Researcher: How does a small helical binder grip a surface where tyrosine rings, which favor nonpolar company, lie among lysines and amides that need polar partners? That is the problem at this site on an IPExxxVDY family protein from Capnocytophaga.

The target sequence is MALLKLNKNELINYQLIGIETPLPDYKLAYKLNQKLHIQLAKHKDYEPLIATNHQYHSYYTWQDPATDLKWHCISNKMLIEGTPNQLFGIEYLIDKYKTIDYFLKIDTLDTDLCNANTIMQQLMPLKCKIIDPNKLNLKHNYIFQEC

The starting minibinder is MSEEVEEKVQALAKKIIAYFESDDDDEEEFEEVLSEIKELFKENPEEREAIRQQLEKILIEYDPVMQHILDEAILRLKREQ

A model of the two together, with the target as the first chain:
């Protein structure tokens, strides 16, 4: 069945920017909204982003009504708080990128519509880098493919 | 809603906006803002929903992300009761 046999090129329909910042998620999302003129809002209880402690990685999203372009800001790191004997740990959404605090995902490959290099320039002086989705394994791409 | 409460709502909304516009990551300032929201609700128990709606209206017009701090303040108030 053709729909059950997906390859990596069919899963990659987005551009990805990694952001390194000490800002909390709500301040980063505000800064993204102001600098990029978008309207990210917090999305709660998004199943693909459940951590092992049954909490969710922070997720902000917005679909531009004019273009249908969808924007996502997703936390990479989650503090895992346990019992009094287990103080802290960090769970990564994508453990290959342990220095990345947040991912900015834009659901288009059309650089005329939205260009990640231009976005990085607009975000200065935030520390950003373009992440090539082709360098992610299929498991990680699948996390970013789910709505 | 009384004119005095409305003035407090406007002043608090301006403080919340200023917090978000700051580039400082100051957890103490965040907790202070949350405490002020909670105190306003506690001082005006019969007007809580009107206050919430007015704050929400002002903050959403500015940026939808600001809804987060209002939701957190309400959640913390419920846990104290």

Modeller: The site centers on a target helix bearing Tyr26, Lys27, Ala29, Tyr30, Lys31, Asn33 and Gln34, with loop residue Pro24 and strand residue Tyr60 nearby. All structures here are computed, and each change is judged by its predicted interface, with nothing measured.

Researcher: The binder's loop residue Asp63 rests against target Tyr30 and Asn33 and hydrogen-bonds to Asn33 and Gln34. What does Asp63Glu do?

Modeller: It ranks worse than the start. Glutamate keeps both hydrogen bonds but loses the Asn33 packing, and the binder's contacts with target Gln39 and Lys44 disappear. The longer chain may fit less snugly.

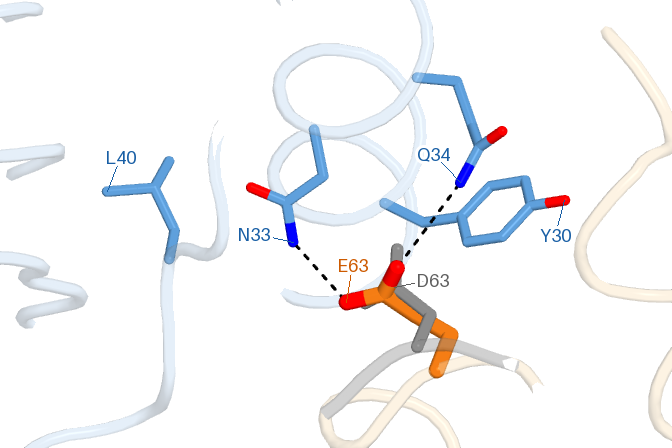
Asp63Glu beside target Tyr30, Asn33 and Gln34, with the old side chain gray, the new one orange and target residues blue. Only one of the repeated predictions is pictured each time, with dashes for its possible hydrogen bonds; some don't hold up in repeat predictions, and the text doesn't count them.

Researcher: Phe30, in the binder's second helix, lies against target Tyr26. And Phe30Met?

Modeller: The ranking holds about level. Methionine only grazes Tyr26, so that ring contact seems dispensable.

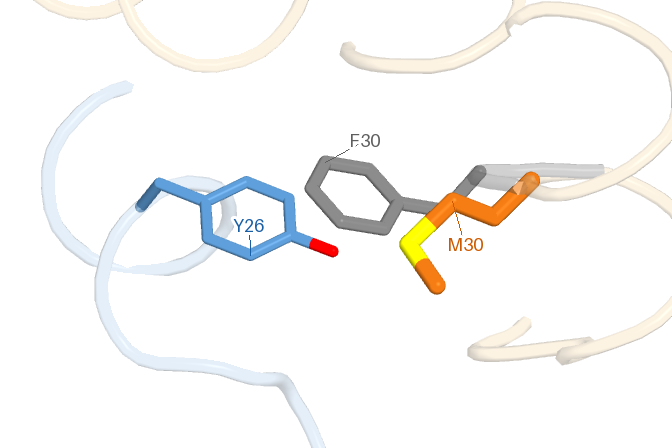
Phe30Met with target Tyr26.

Researcher: Val65, in the binder's fourth helix, nestles among target Tyr26, Ala29, Tyr30 and Tyr60. What about Val65Glu?

Modeller: A large predicted loss, with no reliable pose. Burying a carboxylate in this nonpolar pocket is probably costly.

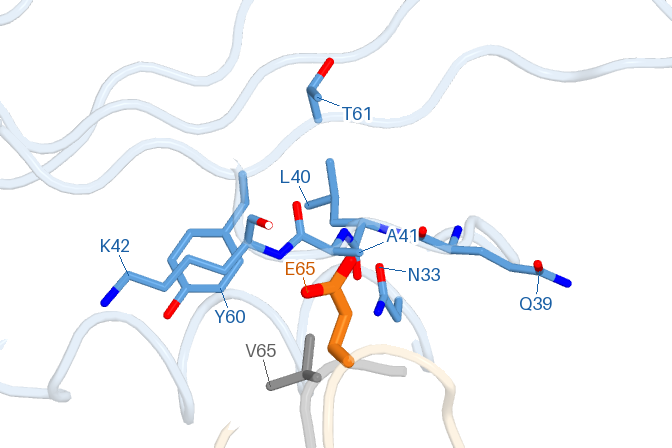
Val65Glu laid onto the earlier design's pose, near target Asn33, Leu40 and Tyr60.

Researcher: And Val65Tyr, putting a ring in the valine's pocket?

Modeller: It scores below the start, and its placement is uncertain. The ring may need more room than the pocket offers.

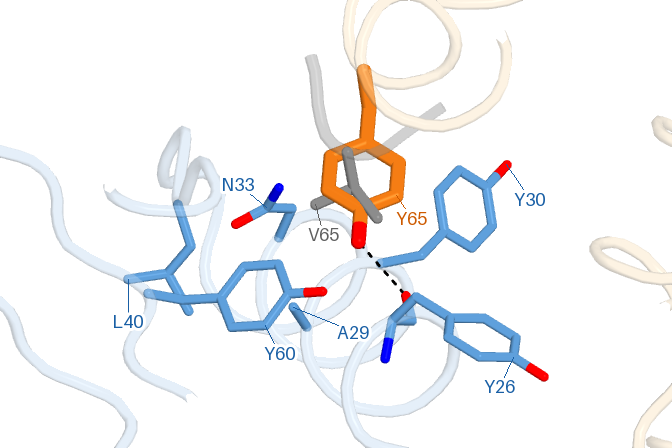
Val65Tyr among target Tyr26, Ala29, Tyr30 and Tyr60.

Researcher: How does Val65Trp fare there?

Modeller: Far worse in rank, again without a dependable pose. Together these mutants suggest the pocket suits something both small and nonpolar.

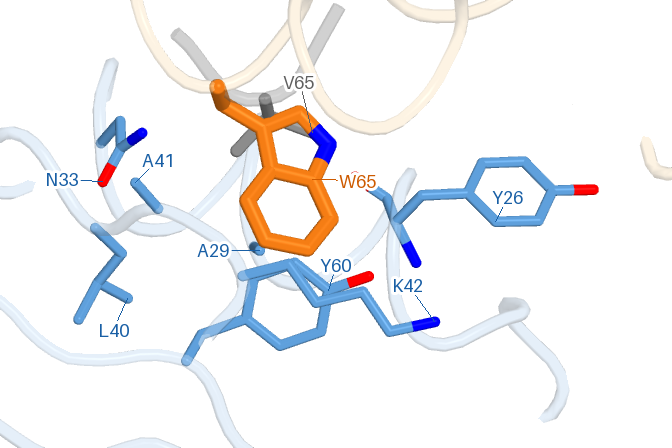
Val65Trp laid onto the earlier design's pose, near target Tyr26, Ala29 and Tyr60.

Researcher: Asp63Tyr changes the binder's partner for target Asn33 and Gln34, while Asp71Glu lengthens a fourth-helix residue salt-bridged to target Lys44. What happens together?

Modeller: The mutant scores far below the start and has no trustworthy pose. Tyrosine could disrupt the loop's hydrogen bonds, but the two effects cannot be separated.

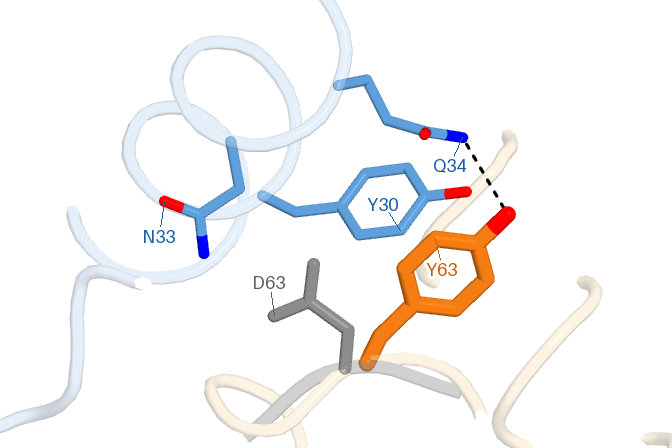
Asp63Tyr with target Tyr30, Asn33 and Gln34.

Researcher: In the binder's first helix, Phe20 touches target Tyr26 and Tyr30, and Glu21 touches Tyr30. What of Phe20Met with Glu21Tyr?

Modeller: The predicted loss is large, and the binder's position becomes unclear. Losing the phenyl ring might matter, as might crowding by the new tyrosine.

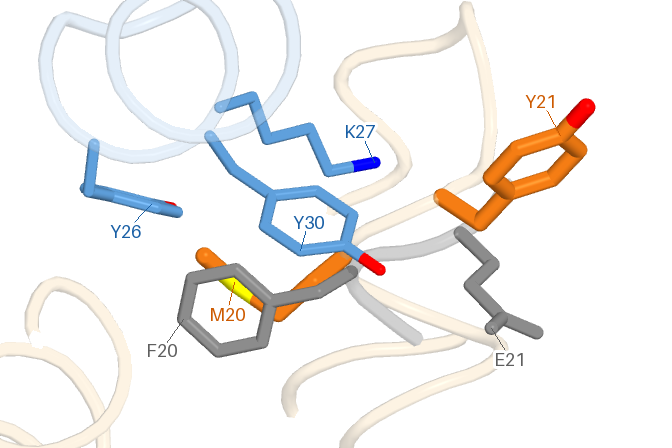
Phe20Met and Glu21Tyr with target Tyr26, Lys27 and Tyr30.

Researcher: Binder loop residue Asp23 forms a salt bridge with target Lys31. Does Asp23Glu matter?

Modeller: It scores about the same. Glutamate hardly reaches Lys31, suggesting that the bridge contributes little.

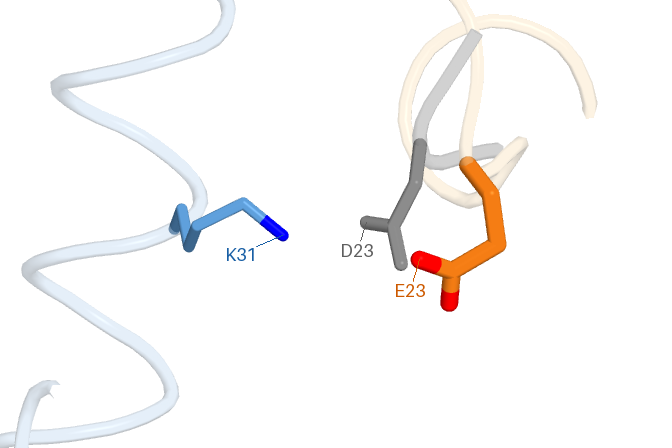
Asp23Glu with target Lys31.

Researcher: What about Glu21Ser alone, where the binder's glutamate leans on target Tyr30?

Modeller: That ranks worse. Serine hydrogen-bonds to Tyr30, but this apparently fails to compensate for the longer chain's packing.

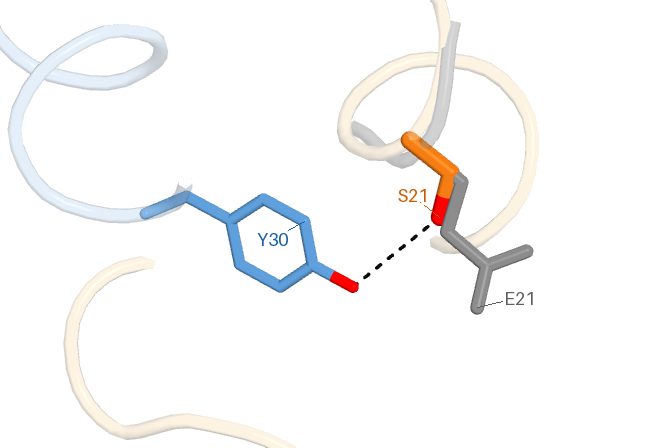
Glu21Ser with target Tyr30.

Researcher: Asp63Asn removes the charge from the binder residue facing target Tyr30, Asn33 and Gln34. How does it compare?

Modeller: It scores above the start and becomes the current lead. Asparagine keeps those contacts and adds a hydrogen bond to the Tyr30 backbone, plausibly because an amide can donate where a carboxylate cannot. Binder Glu21 also gains a hydrogen bond to Tyr30.

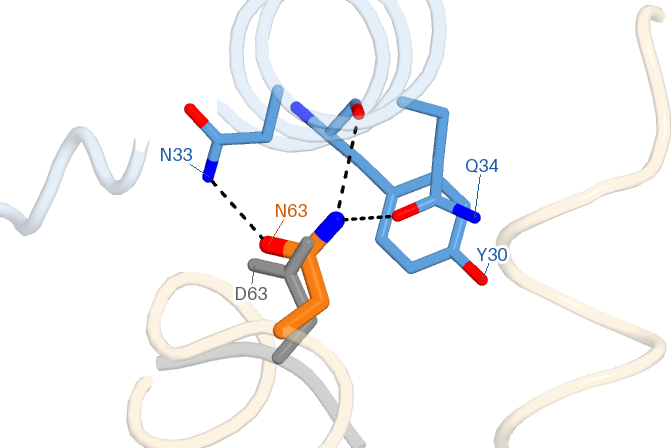
Asp63Asn with target Tyr30, Asn33 and Gln34.

Researcher: Glu72, in the binder's fourth helix, has no consistent target contact. What does Glu72Asp do?

Modeller: It brings a predicted loss against the current lead. Aspartate has no stable partner either, so contacts don't explain it, though aspartate is generally less favorable in helices.

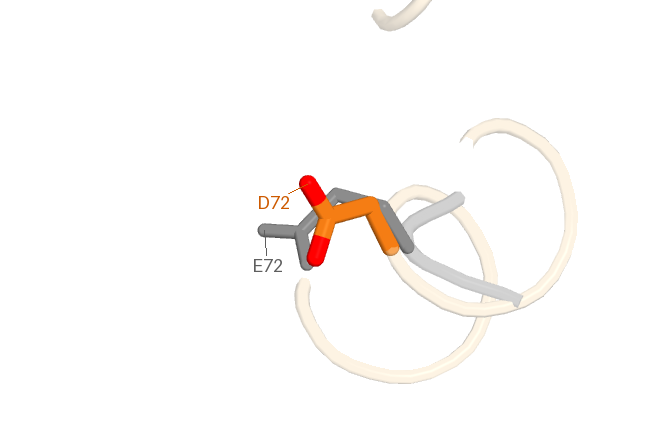
Glu72Asp, with no target residue close enough to draw.

Researcher: His68, on that same helix, presses against target Tyr26. And His68Gly?

Modeller: A large predicted gain, making this the current lead. Glycine scarcely meets Tyr26, and the pose shifts. Binder Phe20 now packs against target Lys27, Asp25 against Leu23, and Phe30 against Pro24, while binder Tyr19 leaves Tyr26 and Glu21 loses its hydrogen bond. Removing the ring may let the binder settle differently.

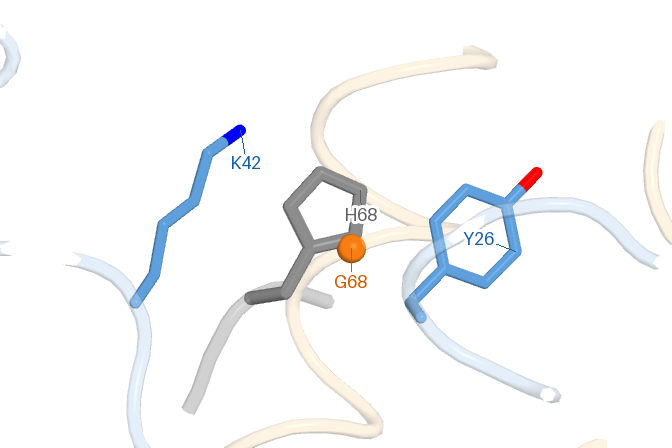
His68Gly with target Tyr26 and Lys42.

Researcher: With the binder's Gly68 just brushing target Tyr26, what follows from Gly68Phe?

Modeller: It ranks far worse than the current lead. Phenylalanine packs on Tyr26, and the contact changes seen with glycine reverse. In this sequence, a ring seems to push the binder back toward its earlier pose.

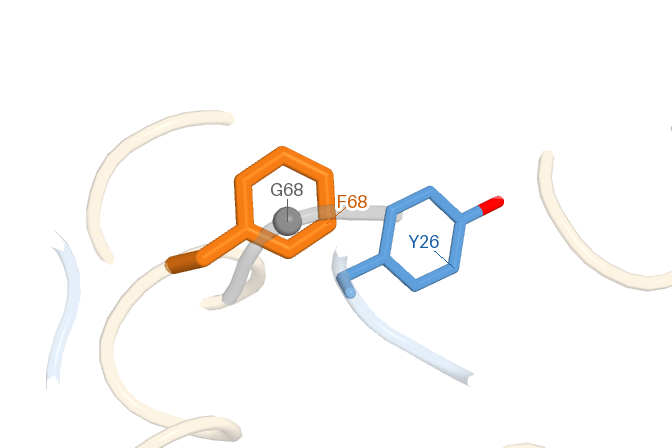
Gly68Phe with target Tyr26.

Researcher: Binder Phe30 now touches target Pro24 and Tyr26, while Asn63 retains only its Tyr30 packing. What about Phe30Arg with Asn63Asp?

Modeller: The pair ranks better and is carried forward as the current lead. Arginine lies against Pro24, and the restored aspartate touches Tyr30 and hydrogen-bonds to Asn33. Neither replacement can take sole credit, but asparagine's earlier advantage may have depended on the old pose.

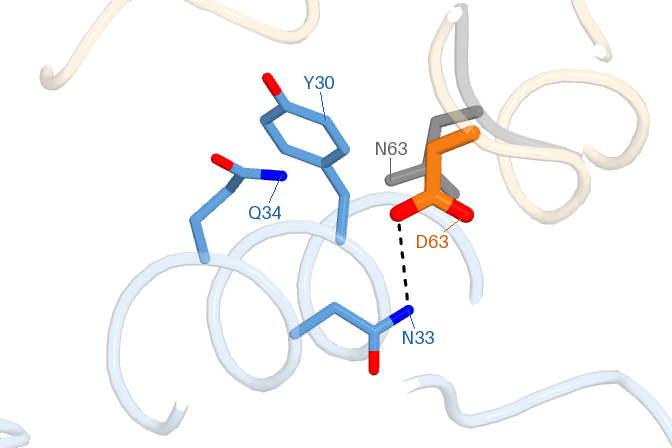
Asn63Asp with target Tyr30, Asn33 and Gln34.

Researcher: Binder Asp23 now only skims target Lys31, and Asp63 engages Tyr30 and Asn33. How do Asp23Trp and Asp63Lys do together?

Modeller: They score far below the current lead. Tryptophan packs against target Lys31, Lys35 and Pro125, but lysine finds no lasting partner, and binder Met66 leaves Tyr30. Losing those central contacts may outweigh the added ones, although neither replacement is isolated.

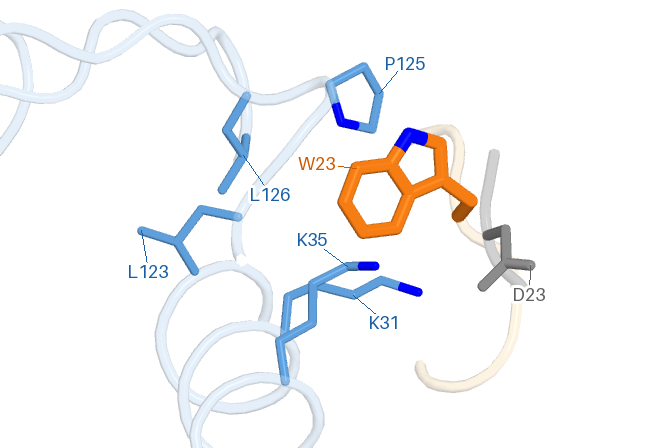
Asp23Trp with target Lys31, Lys35 and Pro125.

Researcher: On the binder's fourth helix, Met66 covers target Tyr30, and Glu72 now packs against and hydrogen-bonds to Tyr26. What of Met66Leu with Glu72Gln?

Modeller: The prediction is a loss. Leucine makes no steady contact, and glutamine barely reaches Tyr26. Binder Asp63 also lets go of Tyr30 and Asn33, and Val65 of Tyr60. Either replacement could be loosening this stretch.

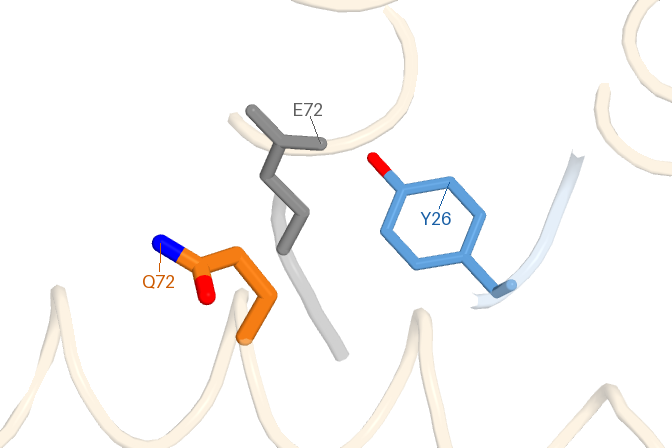
Glu72Gln with target Tyr26.

Researcher: Binder Gly68 still has little contact with target Tyr26. What does Gly68Phe do alongside Arg30 and Asp63?

Modeller: It ranks about even, so the current lead keeps glycine. The ring now packs against target Tyr26, Lys42 and Tyr60, and binder Asp23 regains its Lys31 salt bridge. The cost of bulk here apparently depends on the rest of the binder.

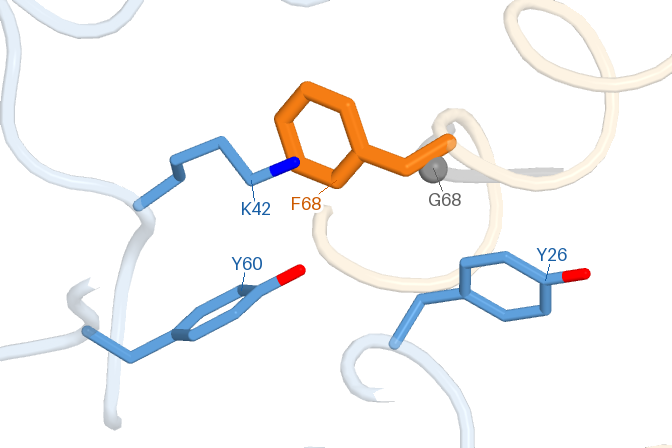
Gly68Phe with target Tyr26, Lys42 and Tyr60.

Researcher: Binder Arg30 rests on target Pro24, while Leu55, in the third helix, has no regular target contact. And Arg30His with Leu55Met?

Modeller: There is no clear predicted change, and neither is kept. Histidine touches Pro24 and Tyr26 and hydrogen-bonds to Tyr26, while binder Glu72 loses its own bond to that tyrosine, perhaps an even trade. Methionine remains unengaged.

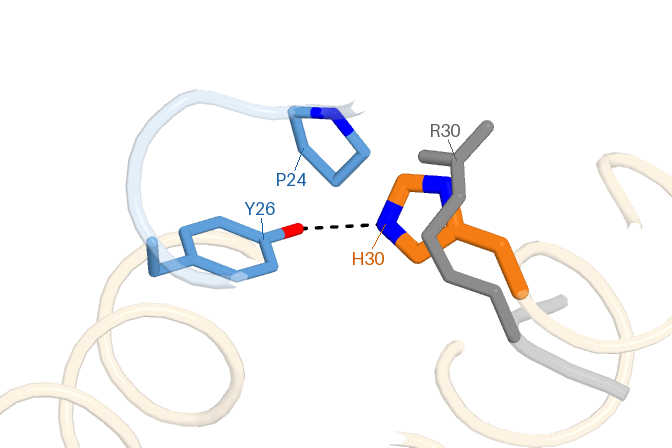
Arg30His with target Pro24 and Tyr26.

Researcher: Which design comes out best overall?

Modeller: The one carrying Phe30Arg and His68Gly, with aspartate back at position 63. It ranks far better than the start, and its predicted interface is confident.

Its sequence is MSEEVEEKVQALAKKIIAYFESDDDDEEEREEVLSEIKELFKENPEEREAIRQQLEKILIEYDPVMQGILDEAILRLKREQ

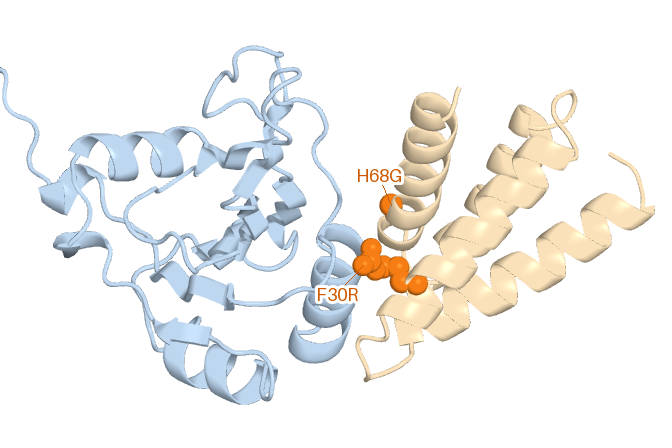
The final complex, with the target pale blue, the binder pale orange and side chains differing from the start as orange spheres.

Researcher: So what does this target want from a binder?

Modeller: The predictions favor nonpolar cover for its tyrosines, edged with polar contacts. Binder Val65 fits against target Ala29, Tyr30 and Tyr60, where a small nonpolar side chain outranks an acid or large ring. Binder Phe20 spans Tyr26, Lys27 and Tyr30, Met66 covers Tyr30, and Ile69 meets Tyr26, though none is varied alone. Backbone hydrogen bonds link binder Tyr19, Ser22 and Asp24 to target Lys27.

The models prefer a short polar side chain, aspartate or asparagine, at binder position 63 beside target Asn33, and glutamate at 21 and 72. Position 30 is more permissive. At 68 they favor glycine, with a ring tolerated in only one of the backgrounds compared. They argue against lengthening 63, crowding or charging 65, and assuming that an extra contact means tighter predicted binding.